# Designing a minibinder against an IPExxxVDY family protein

The target is an IPExxxVDY family protein from Flavobacterium: MMLHKLQFDDFDEPVFHAFAIHTTIEPYRLSFFLNEKLQIHLKPNDKGFEAVFKKEIRTFTGYSYHNEDTDEIFDLVKNSQTFIETLKPAANSLFNDSIEWRSAKMYLVPEFKKADYILRIENAAQAPEELAEKIKTIPTTTFVQLLNVDELKSKNNLIFY

The starting binder is: NSSELLDRAFSILEKIHEARRSGSSSSSEEEISELMEQLEEIFQEFEEGGEEEKLETFFNYSFAR

The predicted pose of the binder on its target:
């Protein structure tokens, strides 16, 4: 135990599974089907999901469920979200234009830009292969892929505070 | 008509829940999957018909339970 404990105590990060889901349906329909297939109770997350991009915090919207009896946590988040920013006008000049608007599309997992959703599962009671098989049976689900979280450069985007 | 479709959607949801209560056999899961496909067909009909109110009614009920 002591030698094993010394090696693993240095990696005090949460352990979770992450799935990339490719589908054309809206988040509320996907959440409904996930709830029925996995027998969980995803609900809109009022706080949102905070991810850090170059020292800026961006809040993604999505659905979550925490089973208080098992400590399972399910988070369903769109893989991309567009953030709208107003640009401050340039220093006052005689030819200053109107207020400019810029949009920025941000990805939770930019390595997989084609994924529409990320399903993150902490403390899962079922093996990831069993979960994937259930998710594949959702109507209109095109593709489900288990991500290798430890190899993602974007892994920290999936650690929600 | 669209009122009958909404009633049918709720009936299908109840059948899904009843199938779960009777057990977790392989035939029960196949029945649930077929019922979910029928629900998705109804959702698509509401979308194509521009009946967003029916969709909102169904999903508000579903998330409230």
């Amino acid at each position: 135990m002591m030698l094993h404990k010394l090696q693993f105590d240095d990696f005090d990060e949460p352990v979770f599974h992450a799935f990339a889901i490719h589908t054309t349906i809206e988040p509320y329909r996907l959440s409904f089907f996930l709830n029925e297939k996995l027998q969980i109770h995803l609900k809109p997350n009022d706080k949102g999901f905070e991810a850090v991009f170059k020292k800026e915090i961006r809040t993604f919207t999505g659905y979550s469920y925490h089973n208080e009896d098992t400590d399972e946590i399910f988070d369903l988040v769109k893989n991309s979200q567009t953030f709208i920013e107003t640009l401050k006008p340039a220093a006052n000049s005689l030819f200053n234009d109107s207020i400019e608007w810029r949009s920025a599309k941000m990805y939770l997992v930019p390595e997989f830009k084609k994924a529409d959703y990320i399903l993150r599962i902490e403390n899962a009671a079922q093996a990831p292969e069993e979960l994937a098989e259930k998710i594949k049976t959702i109507p209109t689900t095109t593709f489900v892929q288990l991500l290798n979280v430890d190899e993602l450069k974007s892994k920290n985007n999936l650690i929600f505070y | 008509n669209s009122s009958e479709l909404l009633d049918r959607a709720f009936s299908i949801l109840e059948k899904i829940h009843e199938a779960r209560r009777s057990g977790s056999s392989s035939s029960s899961e196949e029945e649930i999957s077929e019922l979910m496909e029928q629900l998705e067909e109804i959702f698509q009909e509401f979308e194509e018909g521009g009946e967003e109110e029916k969709l909102e009614t169904f999903f508000n009920y579903s998330f409230a339970r």

All structures and effects on binding described here come from computation, not from measurement.

1. Q: What follows from the binder substitutions Glu37Leu, in helix 2, and Arg65Asp, at the C-terminus?

A: Predicted binding is essentially unchanged. Leu37 packs against the target's Pro139, which Glu37 only grazed, while Asp65 gives up the arginine's salt bridge to the target's Glu36 and merely brushes its His41. Gain and loss may cancel, or neither may matter much. The starting binder remains the working design.

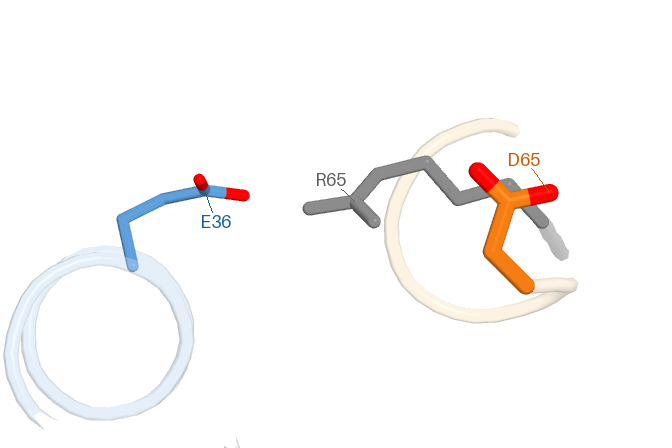
Arg65Asp near the target's Glu36, with the old side chain gray, the new one orange and target residues blue. Only one of the repeated predictions is pictured each time, with dashes for its possible hydrogen bonds; the description keeps to bonds found in a majority of the models.

2. Q: How does Ser33Arg, in helix 2, fare?

A: It reduces predicted binding and is dropped. Ser33 hydrogen-bonds to the target's Lys37, whereas the arginine variant cannot be placed with confidence. A long, positive side chain is plausibly a poor neighbor for that lysine.

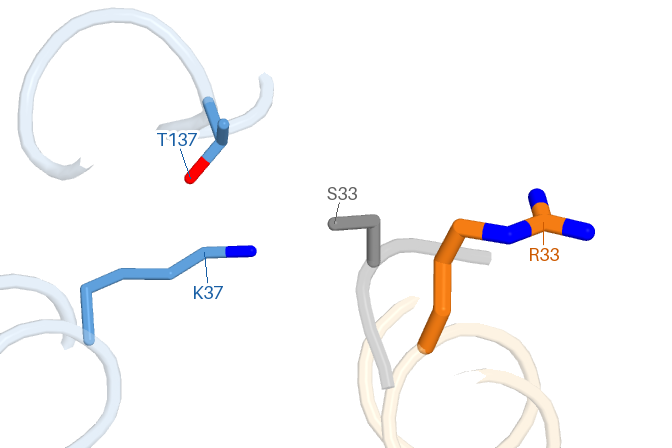
Ser33Arg with the target's Lys37 and Thr137.

3. Q: What does Phe63Leu do in helix 3?

A: Predicted binding stays about level, so the working design stands. Leucine still packs on the target's Tyr28 and Ser31 but no longer reaches its Tyr63. The binder's Ser33 and Met36 also lose touch with the target's Lys37, and Met36 with Pro139. An aromatic ring seems optional here.

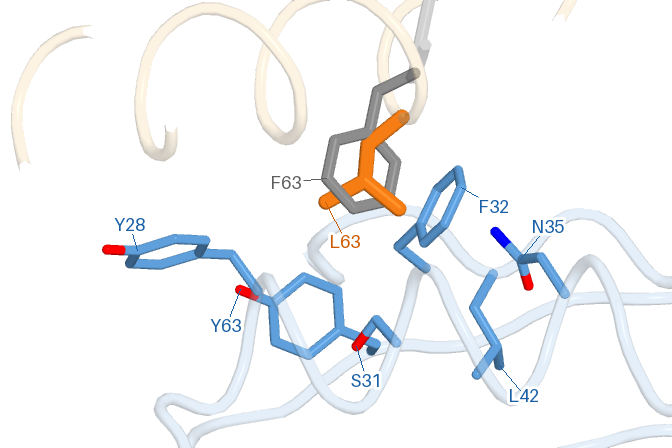
Phe63Leu among target residues including Tyr28, Ser31 and Tyr63.

4. Q: What is the effect of Glu40Leu, in helix 2?

A: Predicted binding is reduced, and Glu40 stays. The glutamate forms a salt bridge with the target's Arg29 and packs on its Phe33, Pro139 and Thr140. The variant's pose is uncertain, but leucine cannot supply the charge pairing, which is the likely cost.

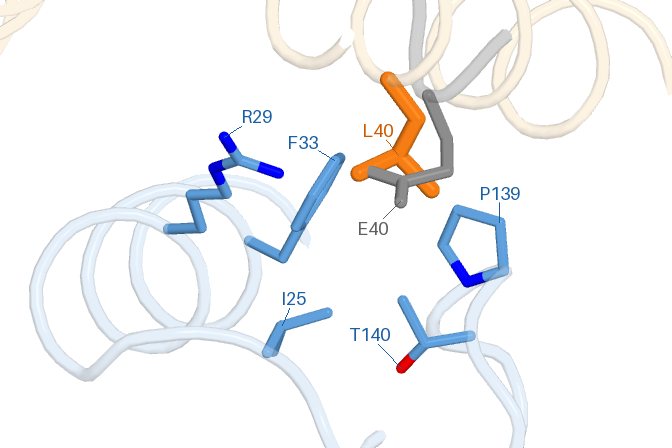
Glu40Leu with target residues including Arg29, Phe33, Pro139 and Thr140.

5. Q: Suppose helix 3 receives Leu55Ala. What happens?

A: Predicted binding is greatly reduced, and the substitution is discarded. Leu55 only grazes the target's Tyr28, too little to explain the result, and the variant has no reliable pose. The leucine may instead help hold the binder's helices in place.

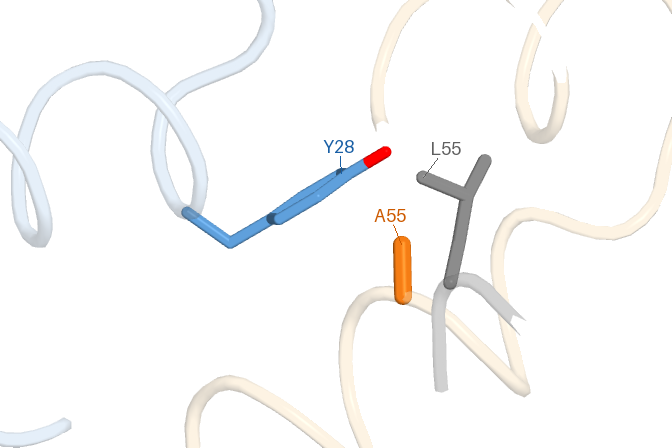
Leu55Ala beside the target's Tyr28.

6. Q: How does the binder respond to Ile16Lys, in helix 1, together with Glu40Asp?

A: Predicted binding is greatly improved, and both substitutions enter the working design. Where Ile16 hardly met the target's Glu36, Lys16 forms a salt bridge with it. The shorter Asp40 keeps the bridge to the target's Arg29 and the packing on its Phe33, but leaves Pro139 and Thr140.

Nearby, the binder's Ile32 now packs on the target's Glu36 and its Met36 on the target's Phe32. Hydrogen bonds from the binder's His17, Arg20 and Ser33 disappear, and its Glu29 comes near the like-charged Glu36. The new charge pair is an attractive explanation, but this trial cannot divide the credit between the substitutions.

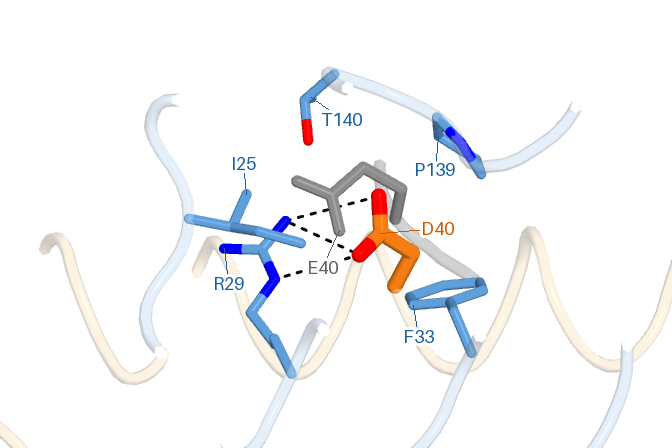
Glu40Asp with target residues including Arg29, Phe33, Pro139 and Thr140.

7. Q: What comes of pairing Met36Ile and Asp40Arg in helix 2?

A: The pair sharply reduces predicted binding and is set aside. Met36 lies across the target's Phe32, Phe33 and Glu36, and Asp40 pairs with its Arg29. No trustworthy pose emerges for the variant. Arginine facing arginine should repel, and branched isoleucine may fit less well than flexible methionine, so either could be responsible.

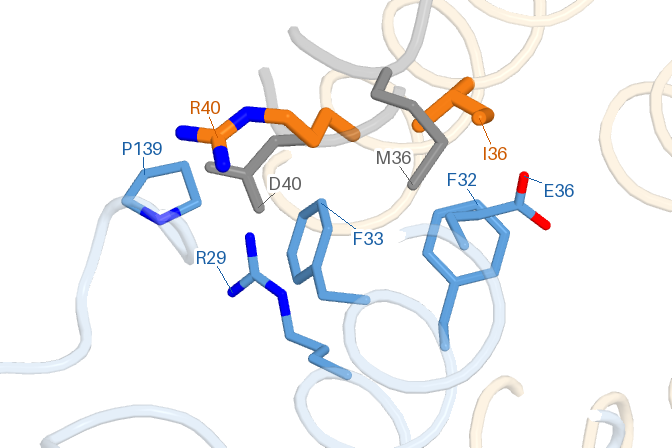
Met36Ile and Asp40Arg with target residues including Arg29, Phe32, Phe33 and Glu36.

8. Q: How does Phe59Leu, in helix 3, compare with the working design?

A: Predicted binding is much reduced, so Phe59 is retained. Leucine touches the same target residues, Tyr28 and Phe32, but the binder's Phe58 loses its packing on Phe32 and its Phe63 leaves the target's Ser31. New contacts from the binder's Glu56 to the target's Tyr28, and from Asn60 to the target's Pro44 and Tyr63, do not compensate. The larger, flat ring may be what seats this helix against the target's aromatics.

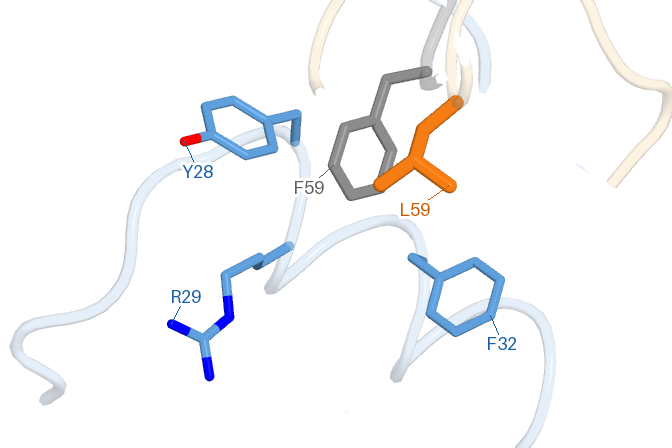
Phe59Leu with the target's Tyr28, Arg29 and Phe32.

9. Q: What if helix 2 takes both Phe43Tyr and Glu47Tyr?

A: A large reduction in predicted binding results, and neither is kept. Phe43 packs on the target's Arg29 and Phe32, while Glu47 hydrogen-bonds to its Tyr28 and forms a salt bridge with Arg29. The variant's placement is unreliable. Tyr47 removes a complementary charge and Tyr43 may bury a hydroxyl, but their effects cannot be separated.

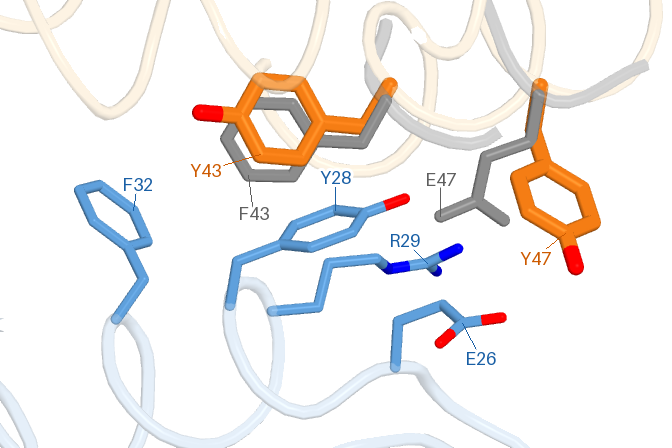
Phe43Tyr and Glu47Tyr, laid onto the earlier design's pose, with the target's Glu26, Tyr28, Arg29 and Phe32.

10. Q: What does Phe46Leu, also in helix 2, bring about?

A: Predicted binding is improved, and Leu46 joins the working design. Neither side chain makes steady contact with the target, and the only change at the interface is that the binder's Leu55 stops packing on the target's Tyr28. The contacts do not explain the gain, which might come from packing within the binder.

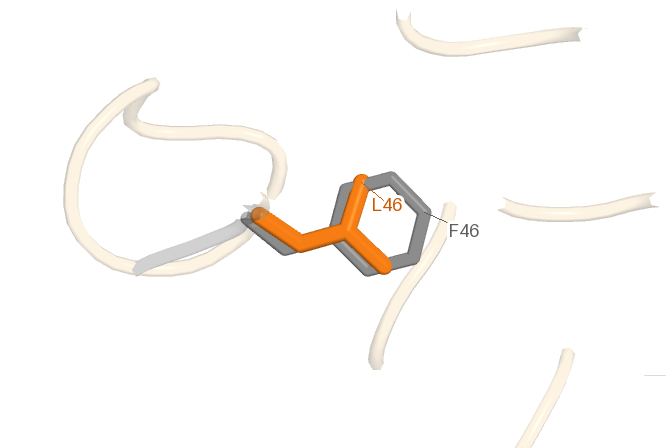
Phe46Leu, with no target residue close enough to be drawn.

11. Q: Arg20Tyr, in helix 1, is combined with Phe59Val. What is the result?

A: Predicted binding is heavily reduced, and the working design stays as it is. Arg20 forms a salt bridge with the target's Glu36 and packs on its Gln39, and Phe59 covers the target's Tyr28, Arg29 and Phe32. The variant cannot be positioned with any certainty. Trial 8 suggests that shrinking residue 59 could suffice, leaving the cost of Tyr20 unknown.

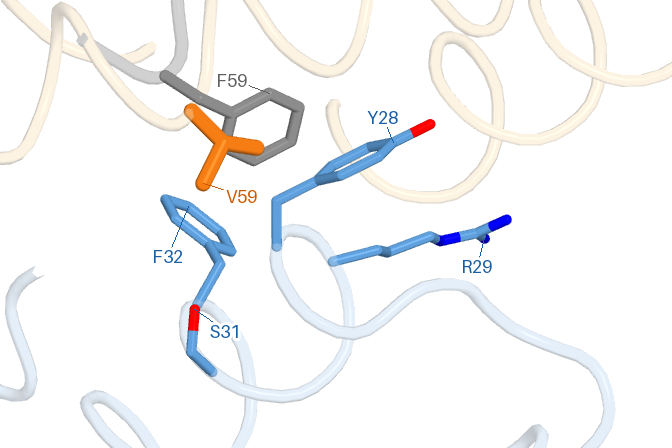
Phe59Val with the target's Tyr28, Arg29, Ser31 and Phe32.

12. Q: How do Ser11Glu, in helix 1, and Leu55Lys fare together?

A: They reduce predicted binding steeply and are left behind. Ser11 has no steady target contact and Leu55 just brushes the target's Tyr28, so contacts say little, and the variant's pose is doubtful. As in trial 5, losing the leucine may disturb the binder's own packing, though Glu11 could contribute.

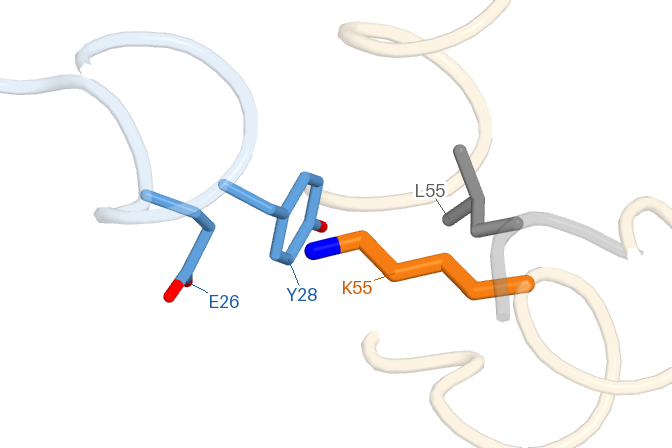
Leu55Lys, laid onto the earlier design's pose, with the target's Glu26 and Tyr28.

13. Q: What happens with Phe59Gln?

A: Predicted binding is greatly reduced, and the phenylalanine stays. A polar amide replaces the ring that rests on the target's Tyr28, Arg29 and Phe32, and no dependable pose is found. Taken with the leucine and valine variants, this suggests that the site needs a large aromatic surface.

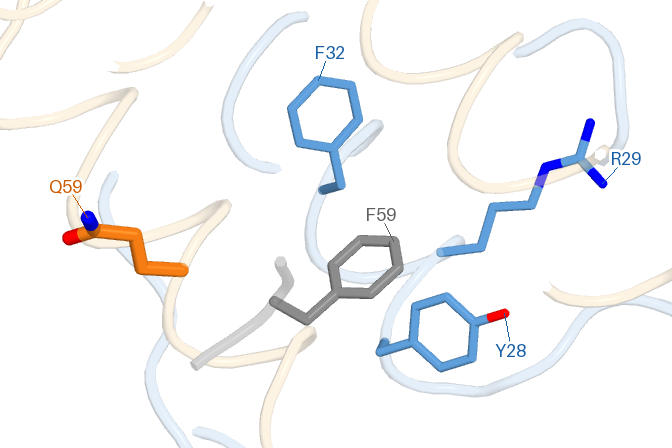
Phe59Gln with the target's Tyr28, Arg29 and Phe32.

14. Q: What is the outcome of Gln44Asp, in helix 2?

A: It improves predicted binding and is carried into the working design. Gln44 scarcely touched the target's Arg29, whereas Asp44 forms a salt bridge with it, and the binder's Asp40 adds a backbone hydrogen bond to the same arginine. With Asp40 and Glu47 one helical turn to either side, Asp44 probably strengthens an acidic patch around that positive charge.

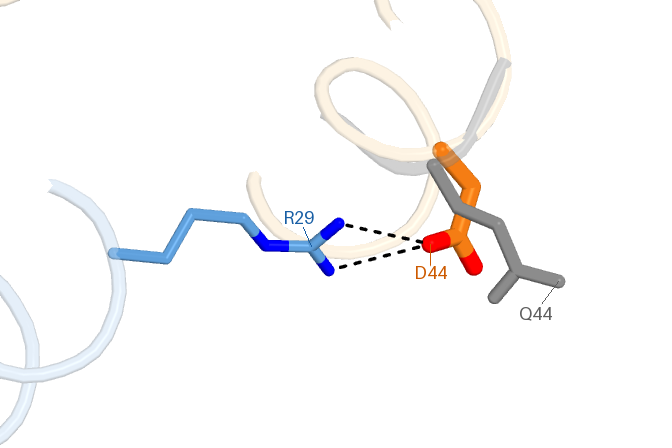
Gln44Asp beside the target's Arg29.

15. Q: Where does Met36Val leave the binder?

A: With reduced predicted binding, so methionine is kept. Valine still packs on the target's Phe33 and Glu36 but misses its Phe32. The binder's Ile32 also stops packing on the target's Glu36, and Glu47 on the target's Tyr28. Methionine's reach appears to matter, which would also fit the isoleucine variant in trial 7.

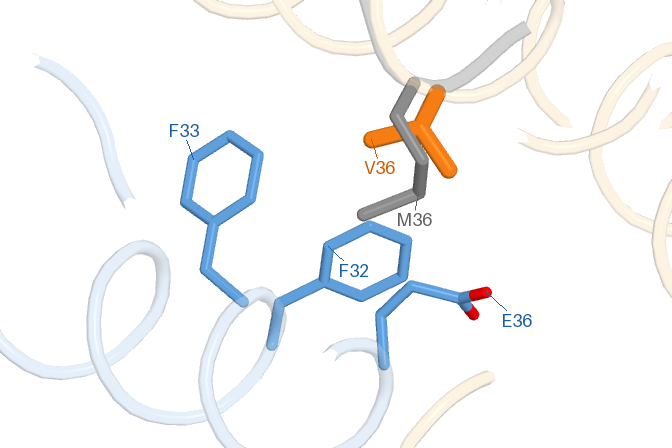
Met36Val with the target's Phe32, Phe33 and Glu36.

16. Q: What does Ile32Glu do in helix 2?

A: Predicted binding is reduced, and the substitution is not adopted. Ile32 packs against the target's Glu36, while glutamate makes no steady contact, perhaps because like charges repel. The binder's Met36 also comes away from the target's Phe32. The binder's Lys16, His17 and Arg20 gain packing or hydrogen bonds with Glu36, evidently without making up the loss.

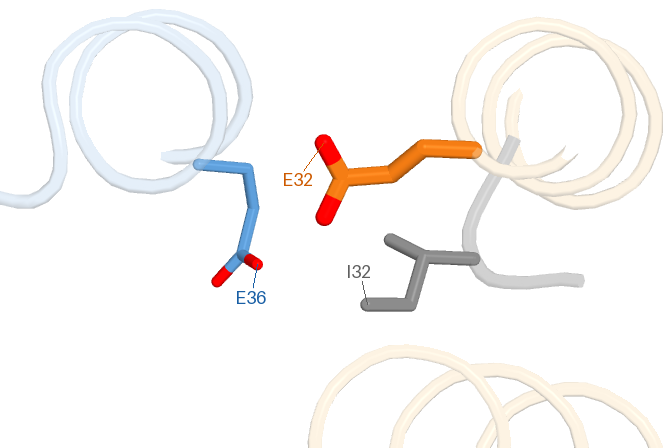
Ile32Glu beside the target's Glu36.

The best design overall comes from trial 14 and carries Ile16Lys, Glu40Asp, Gln44Asp and Phe46Leu. Its interface is confidently modelled, and its predicted binding is greatly improved over the start.

Its sequence is: NSSELLDRAFSILEKKHEARRSGSSSSSEEEISELMEQLDEIFDELEEGGEEEKLETFFNYSFAR

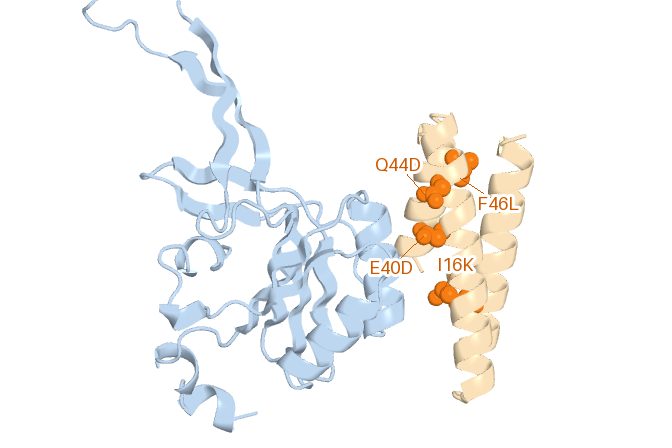
The whole final complex, with the target pale blue, the binder pale orange and the side chains that differ from the start as orange spheres.

The predictions favor a binder that covers the target's aromatic patch of Tyr28, Phe32 and Phe33 with hydrophobic side chains. The binder's Leu13, Met36, Leu39, Phe43, Phe58 and Phe59, along with Ser62, converge on Phe32. Position 59 does best with phenylalanine and position 36 with long, flexible methionine, while position 63 tolerates leucine. Leucine is also preferred at binder positions 46 and 55, possibly for internal packing.

Around that patch, the predictions favor complementary charges: acids at binder positions 40, 44 and 47 for the target's Arg29, and Lys16 and Arg20 for its Glu36, with nonpolar Ile32 alongside. They argue against shrinking binder residues 36, 55 or 59, removing the negative charge at 40, and placing an acid at 32 or an arginine at 33.